Q: The target is an XRE family transcriptional regulator from Campylobacterota, possibly a single domain of it: MPSKYTDDSLEEFHRRIGLNVKLAREQKGITQLELSNMLGYKSVSVVSKAELCIERKYFGIDHLYQIAKVLDIDICDLIRTD

The starting nanobody, numbered sequentially along its chain, is: QVQLVESGGGLVQAGGSLRLSCAASRSDSIMYLVGWYRQAPGKQRELVADIVGNGVTSYADSVKGRFTIARDNAKNTAYLQMNSLKPEDTAVYYCNANLDEWLTERLWGQGTQVTVSS

A: All structures and effects on binding here are a prediction model's estimates, not measurements.

Q: The first round is N54→V in the binder's CDR2. The asparagine touches target M38 and hydrogen-bonds to the backbones of N37 and M38. What happens?

A: Predicted binding is essentially unchanged, so the starting design remains the incumbent. Valine keeps the contact and backbone bond with M38. The N37 bond goes, as does binder D50's salt bridge to target K69.

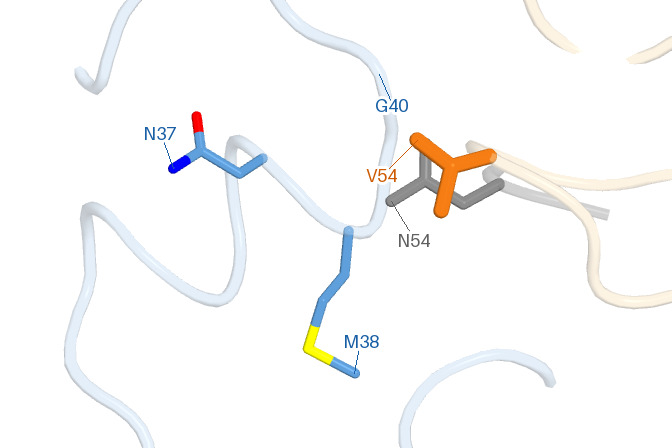
N54→V near target N37 and M38, with the old side chain gray, the new one orange and target residues blue. In every panel, a dashed line is a polar contact in that particular model; the discussion ignores those that don't recur across predictions.

Q: What about E101→P in CDR3? The glutamate lies against target Y41 and V46 and hydrogen-bonds to K42's backbone, while its own backbone bonds to H63.

A: The prediction is about level, and the incumbent stays. Proline retains only the V46 contact and the H63 bond, so the glutamate's other interactions appear replaceable here.

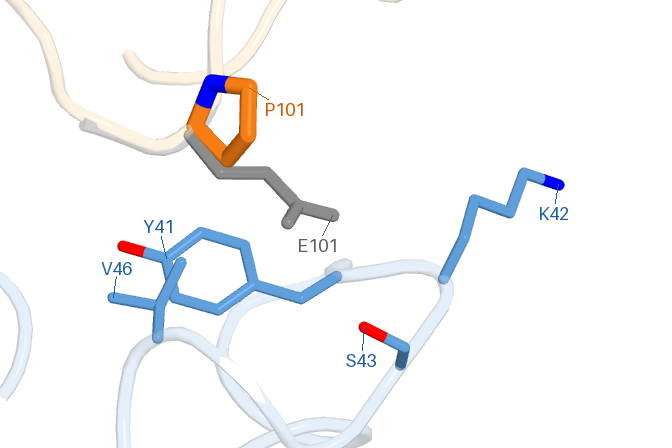
E101→P with target Y41, K42 and V46.

Q: Next door, W102 rests against target V46, K49, A50 and K57. How does W102→D fare?

A: It is expected to hurt, and is dropped. Aspartate only grazes V46, K57 and H63. Despite the nearby lysines, a small charged group seems a poor replacement for a broad ring.

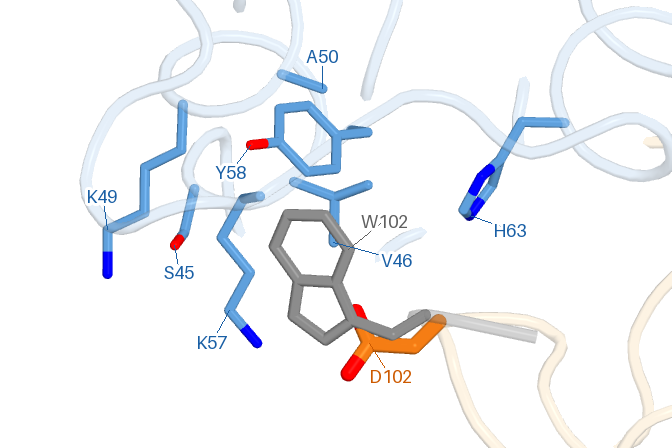
W102→D with target V46, K49, A50 and K57.

Q: L103, also in CDR3, sits against target D62 and H63. What does L103→N do?

A: Predicted binding is improved, making this the incumbent. Asparagine keeps the D62 contact and adds a hydrogen bond to H63. These polar neighbors probably suit an amide better than a hydrocarbon of similar size.

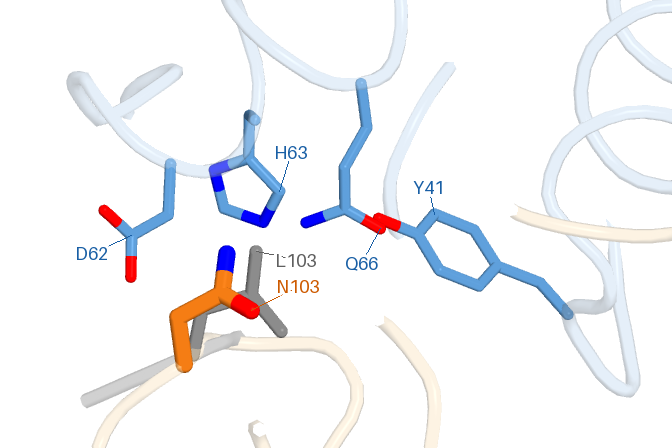
L103→N with target D62 and H63.

Q: In CDR2, V56 touches target K69 and V70. And V56→Q?

A: That design is predicted to bind worse and is set aside. Glutamine keeps K69 but loses V70, and binder N54 loses its bond to target N37, although N54 and N103 gain some contact. A compact nonpolar group probably fits beside V70 better.

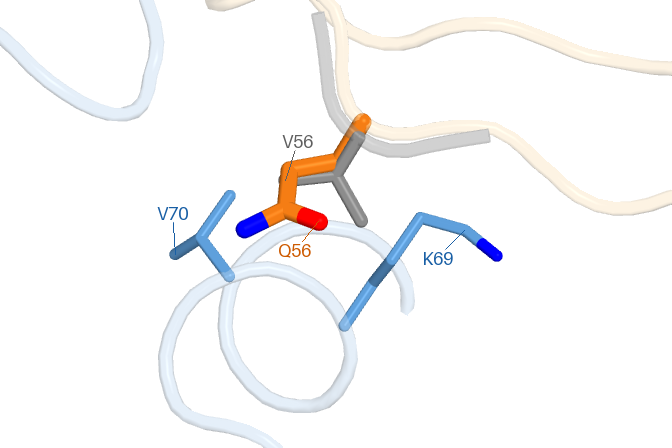
V56→Q with target K69 and V70.

Q: In the incumbent, W102 covers target V46, A50, K57 and H63. What comes of W102→S?

A: Predicted binding is sharply reduced, so tryptophan stays. Serine just brushes H63, presumably leaving bare the surface that the ring covers.

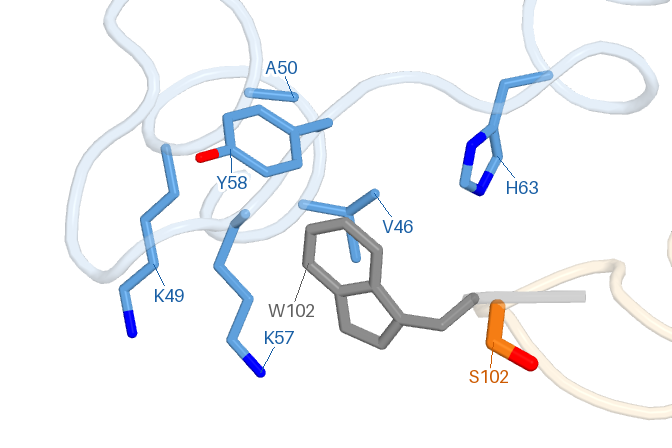
W102→S with target V46, A50, K57 and H63.

Q: V52 in CDR2 leans on target Q66 and K69. How does V52→I compare?

A: It makes little predicted difference, and the incumbent holds. Isoleucine keeps those contacts and reaches V70, so there seems to be room for an extra carbon but little reward.

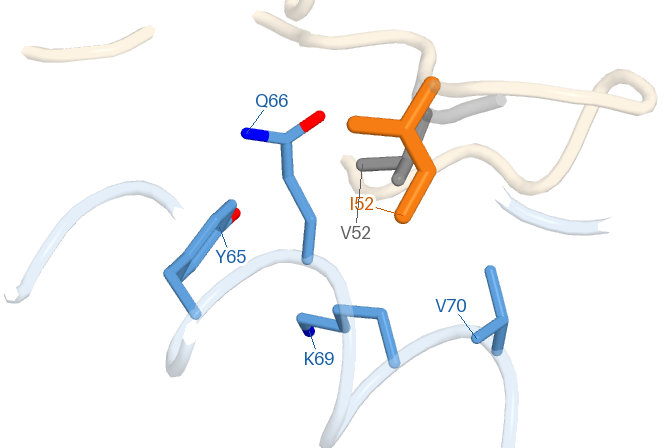
V52→I with target Q66, K69 and V70.

Q: And V52→A, at that same spot against target Q66 and K69?

A: This is expected to hurt badly, and valine is retained. The binder can no longer be placed reliably, so there are no new contacts to read. The branched bulk shared by valine and isoleucine may help seat CDR2.

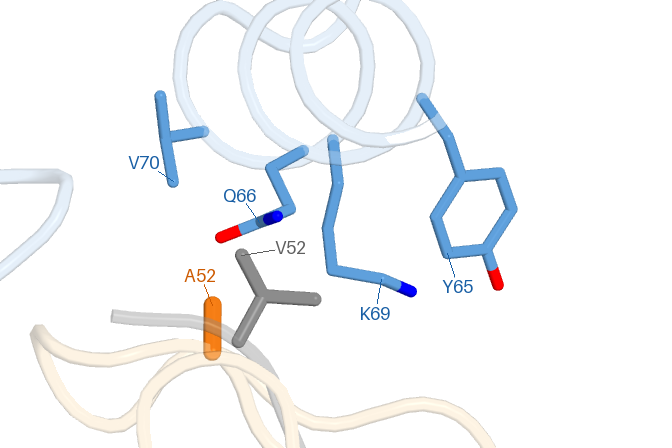
V52→A with target Q66, K69 and V70.

Q: What if the ring against target V46, A50, K57 and H63 is exchanged through W102→Y?

A: Predicted binding is reduced, and the substitution is dropped. Tyrosine keeps V46 and K57 and hydrogen-bonds to S45, but gives up A50 and H63. Binder N54 also loses its bond to target N37, while N103 gains contact with H63. Tryptophan's wider coverage apparently outweighs a new hydrogen bond.

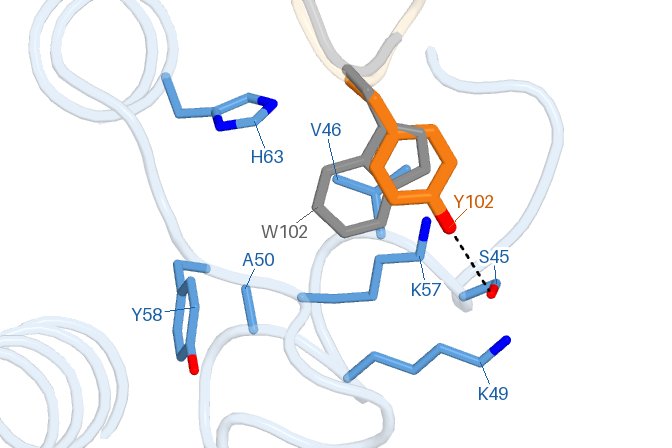
W102→Y with target S45, V46, A50, K57 and H63.

Q: E101 still touches target Y41 and V46 and bonds to K42 and H63. What follows from E101→W?

A: The variant is predicted to bind worse than the incumbent, which stands. Tryptophan meets L39, V46 and H63 and keeps the backbone bond to H63, but loses Y41 and K42. Binder N98 and N103 both lose D62, and N103 its H63 bond, suggesting that the bulk unsettles the loop.

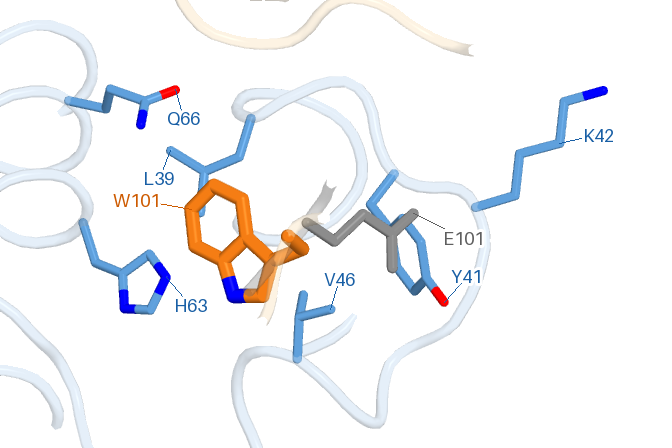
E101→W with target L39, Y41, K42, V46 and H63.

Q: In CDR1, I30 now only skims target K42. Does I30→L matter?

A: Predicted binding hardly moves, so isoleucine stays. Leucine makes fuller contact with K42, but that contact seems peripheral.

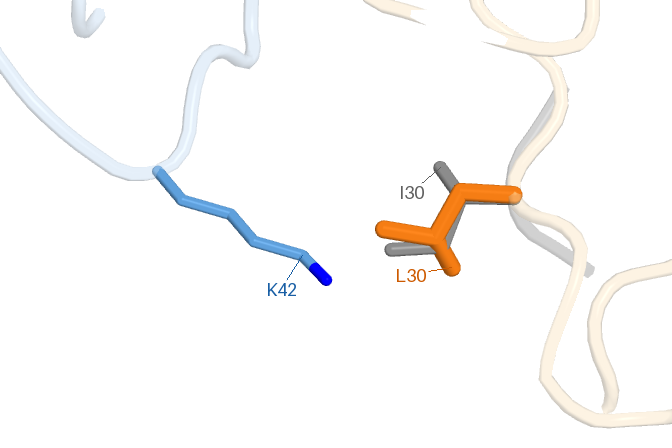
I30→L with target K42.

Q: N54 hydrogen-bonds to the backbones of target N37 and M38. What is the result of N54→G?

A: It is expected to help, and becomes the incumbent alongside N103. Glycine loses the N37 bond but keeps the backbone bond to M38, and binder V52 gains contact with target L39. Glycine's small size and flexibility may let the loop settle more snugly.

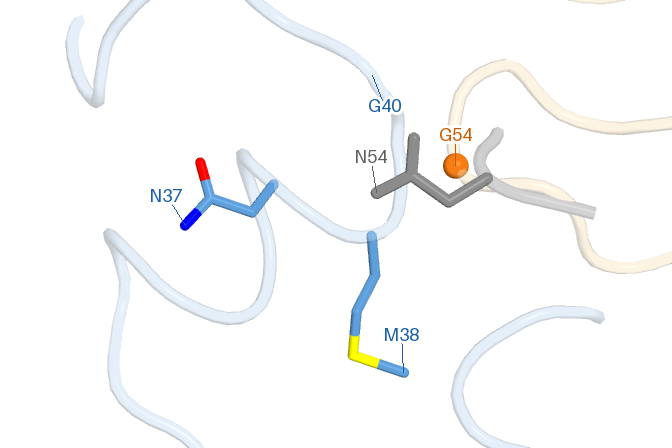
N54→G with target N37 and M38.

Q: D50 in CDR2 touches and hydrogen-bonds to target Y65, and forms a salt bridge with K69. How about D50→I?

A: Predicted binding falls steeply, so aspartate remains. Isoleucine still touches Y65 but can make neither polar interaction. Binder S58 also loses its bond to K69, and V52 its L39 contact, so D50 may organize the surrounding interface.

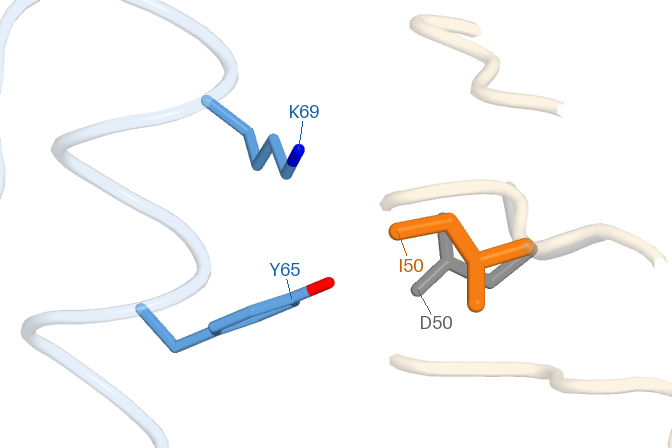
D50→I with target Y65 and K69.

Q: L33 in CDR1 nestles against target Y65 and Q66. What does L33→D bring?

A: The design is predicted to bind much worse and is discarded. No trustworthy arrangement of the complex emerges. A plausible reason is the cost of burying a charge where leucine meets the tyrosine ring.

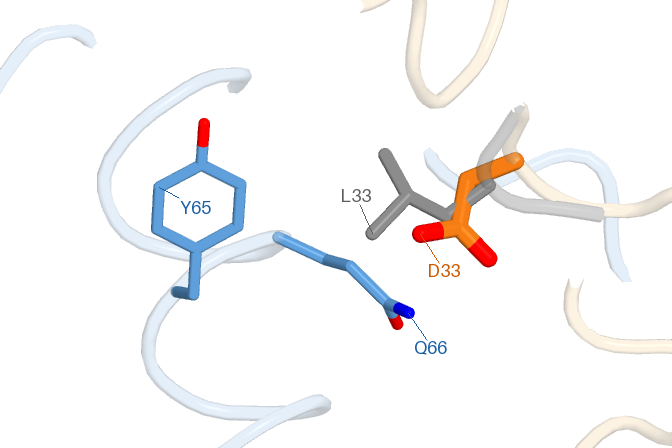
L33→D with target Y65 and Q66.

Q: E101 keeps its earlier contacts, and its backbone now bonds to target Y41 as well as H63. What about E101→V?

A: Predicted binding is reduced, leaving the incumbent in place. Valine touches Y41 and V46 and keeps the H63 bond, but loses the bonds to Y41 and K42. Binder I30 gains contact with K42, while N98 and N103 lose D62, and D50 sits less closely against Y65. The cost may be spread across these changes.

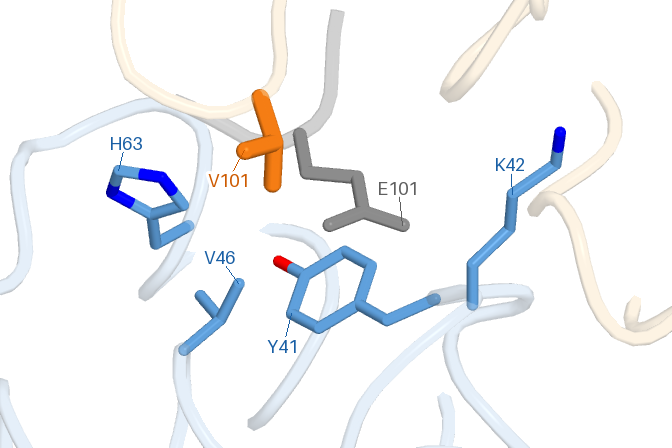
E101→V with target Y41, K42, V46 and H63.

Q: N98 in CDR3 hydrogen-bonds to target D62. What happens with N98→F?

A: Predicted binding is more or less unchanged, and the substitution is not adopted. Phenylalanine lies against D62, and that contact may make up for the missing bond.

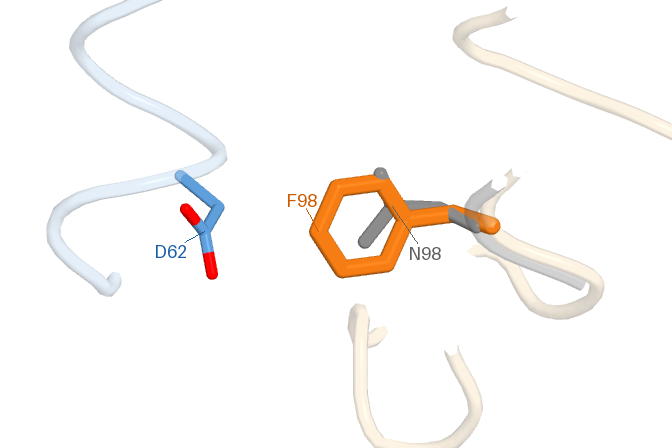
N98→F with target D62.

Q: And E101→L, replacing the glutamate that touches target Y41 and V46 and bonds to Y41, K42 and H63?

A: It is expected to hurt, so glutamate stays. Leucine keeps the same contacts as valine. Binder I30 gains contact with K42 and R106 a salt bridge to D62, but N98 loses its D62 bond. Losing the K42 bond cannot alone explain these results, since proline loses it at no apparent cost, albeit in the starting design. Disturbance around D62, shared by tryptophan, valine and leucine, may contribute.

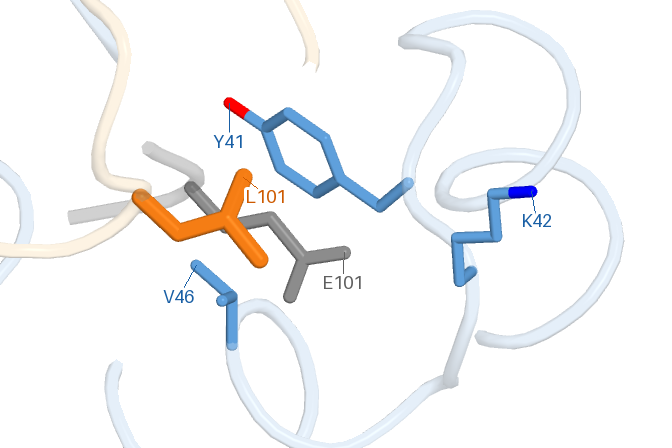
E101→L with target Y41, K42 and V46.

Q: G54 bonds backbone to backbone with target M38. How does G54→D turn out?

A: Predicted binding is greatly reduced, and glycine is kept. Aspartate makes only glancing contact with M38, the backbone bond disappears, and binder V52 loses target L39. Since asparagine and valine both preserve that bond, charge is a likelier cause than size, perhaps through repulsion from backbone carbonyls at the end of the target's helix.

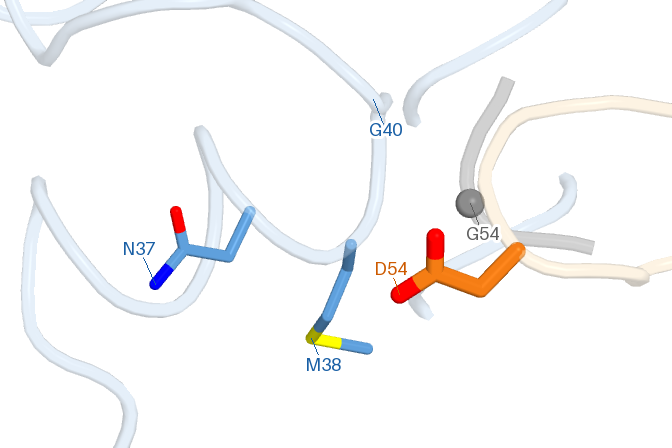
G54→D with target N37, M38 and G40.

Q: What about D50→N, where the aspartate bonds to target Y65 and pairs with K69?

A: This is predicted to bind far worse, and the incumbent stands. Asparagine keeps the Y65 hydrogen bond but loses the close fit against it and the salt bridge, while binder V52 loses L39 and V70. With isoleucine's result, this points to the negative charge, though the salt bridge may not be the whole story, as it vanishes in the first round with little effect.

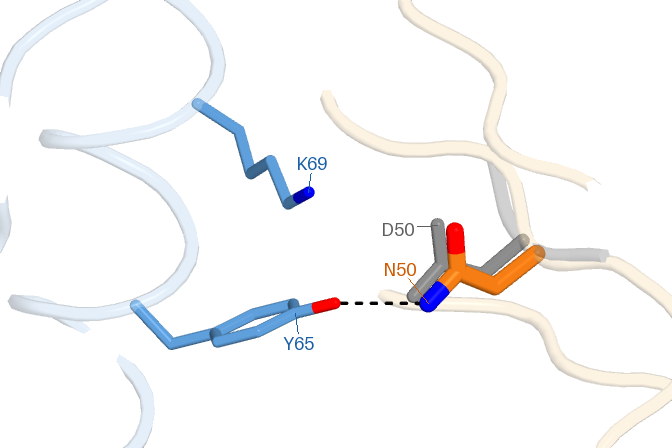
D50→N with target Y65 and K69.

Q: Which design is best overall?

A: The one carrying L103→N and N54→G. It is predicted to bind far better than the start, with a confidently modelled interface.

Its sequence is: QVQLVESGGGLVQAGGSLRLSCAASRSDSIMYLVGWYRQAPGKQRELVADIVGGGVTSYADSVKGRFTIARDNAKNTAYLQMNSLKPEDTAVYYCNANLDEWNTERLWGQGTQVTVSS

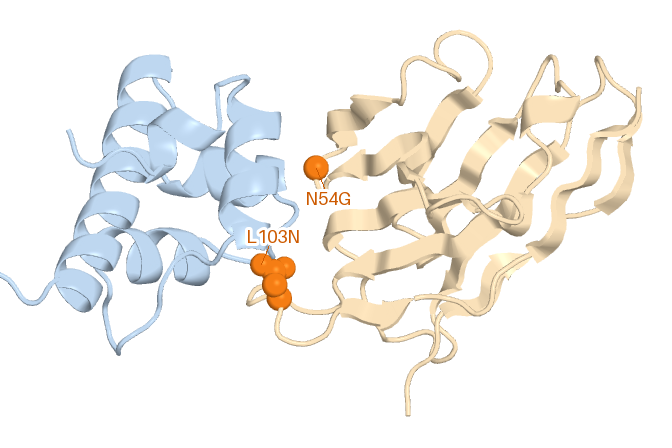
The whole final complex, with the target pale blue, the binder pale orange and the side chains that differ from the start as orange spheres.

Q: What does this target want from a binder?

A: Around target Y65, Q66, K69 and V70, the predictions favor an aspartate at binder position 50, supported by nonpolar side chains: leucine at 33, valine or isoleucine at 52 and valine at 56. At 54 they favor glycine, with its backbone bonded to target M38.

In CDR3, they favor tryptophan at 102 spread over target V46, A50, K57 and H63, and asparagine at 103 beside D62 and H63. Glutamate suits 101, with proline comparable in the starting design. Positions 30 and 98 tolerate the substitutions tried.

The predictions argue against removing the charge at 50, adding a negative charge at 33 or 54, shrinking 52 or 102, placing glutamine at 56, and putting valine, leucine or tryptophan at 101.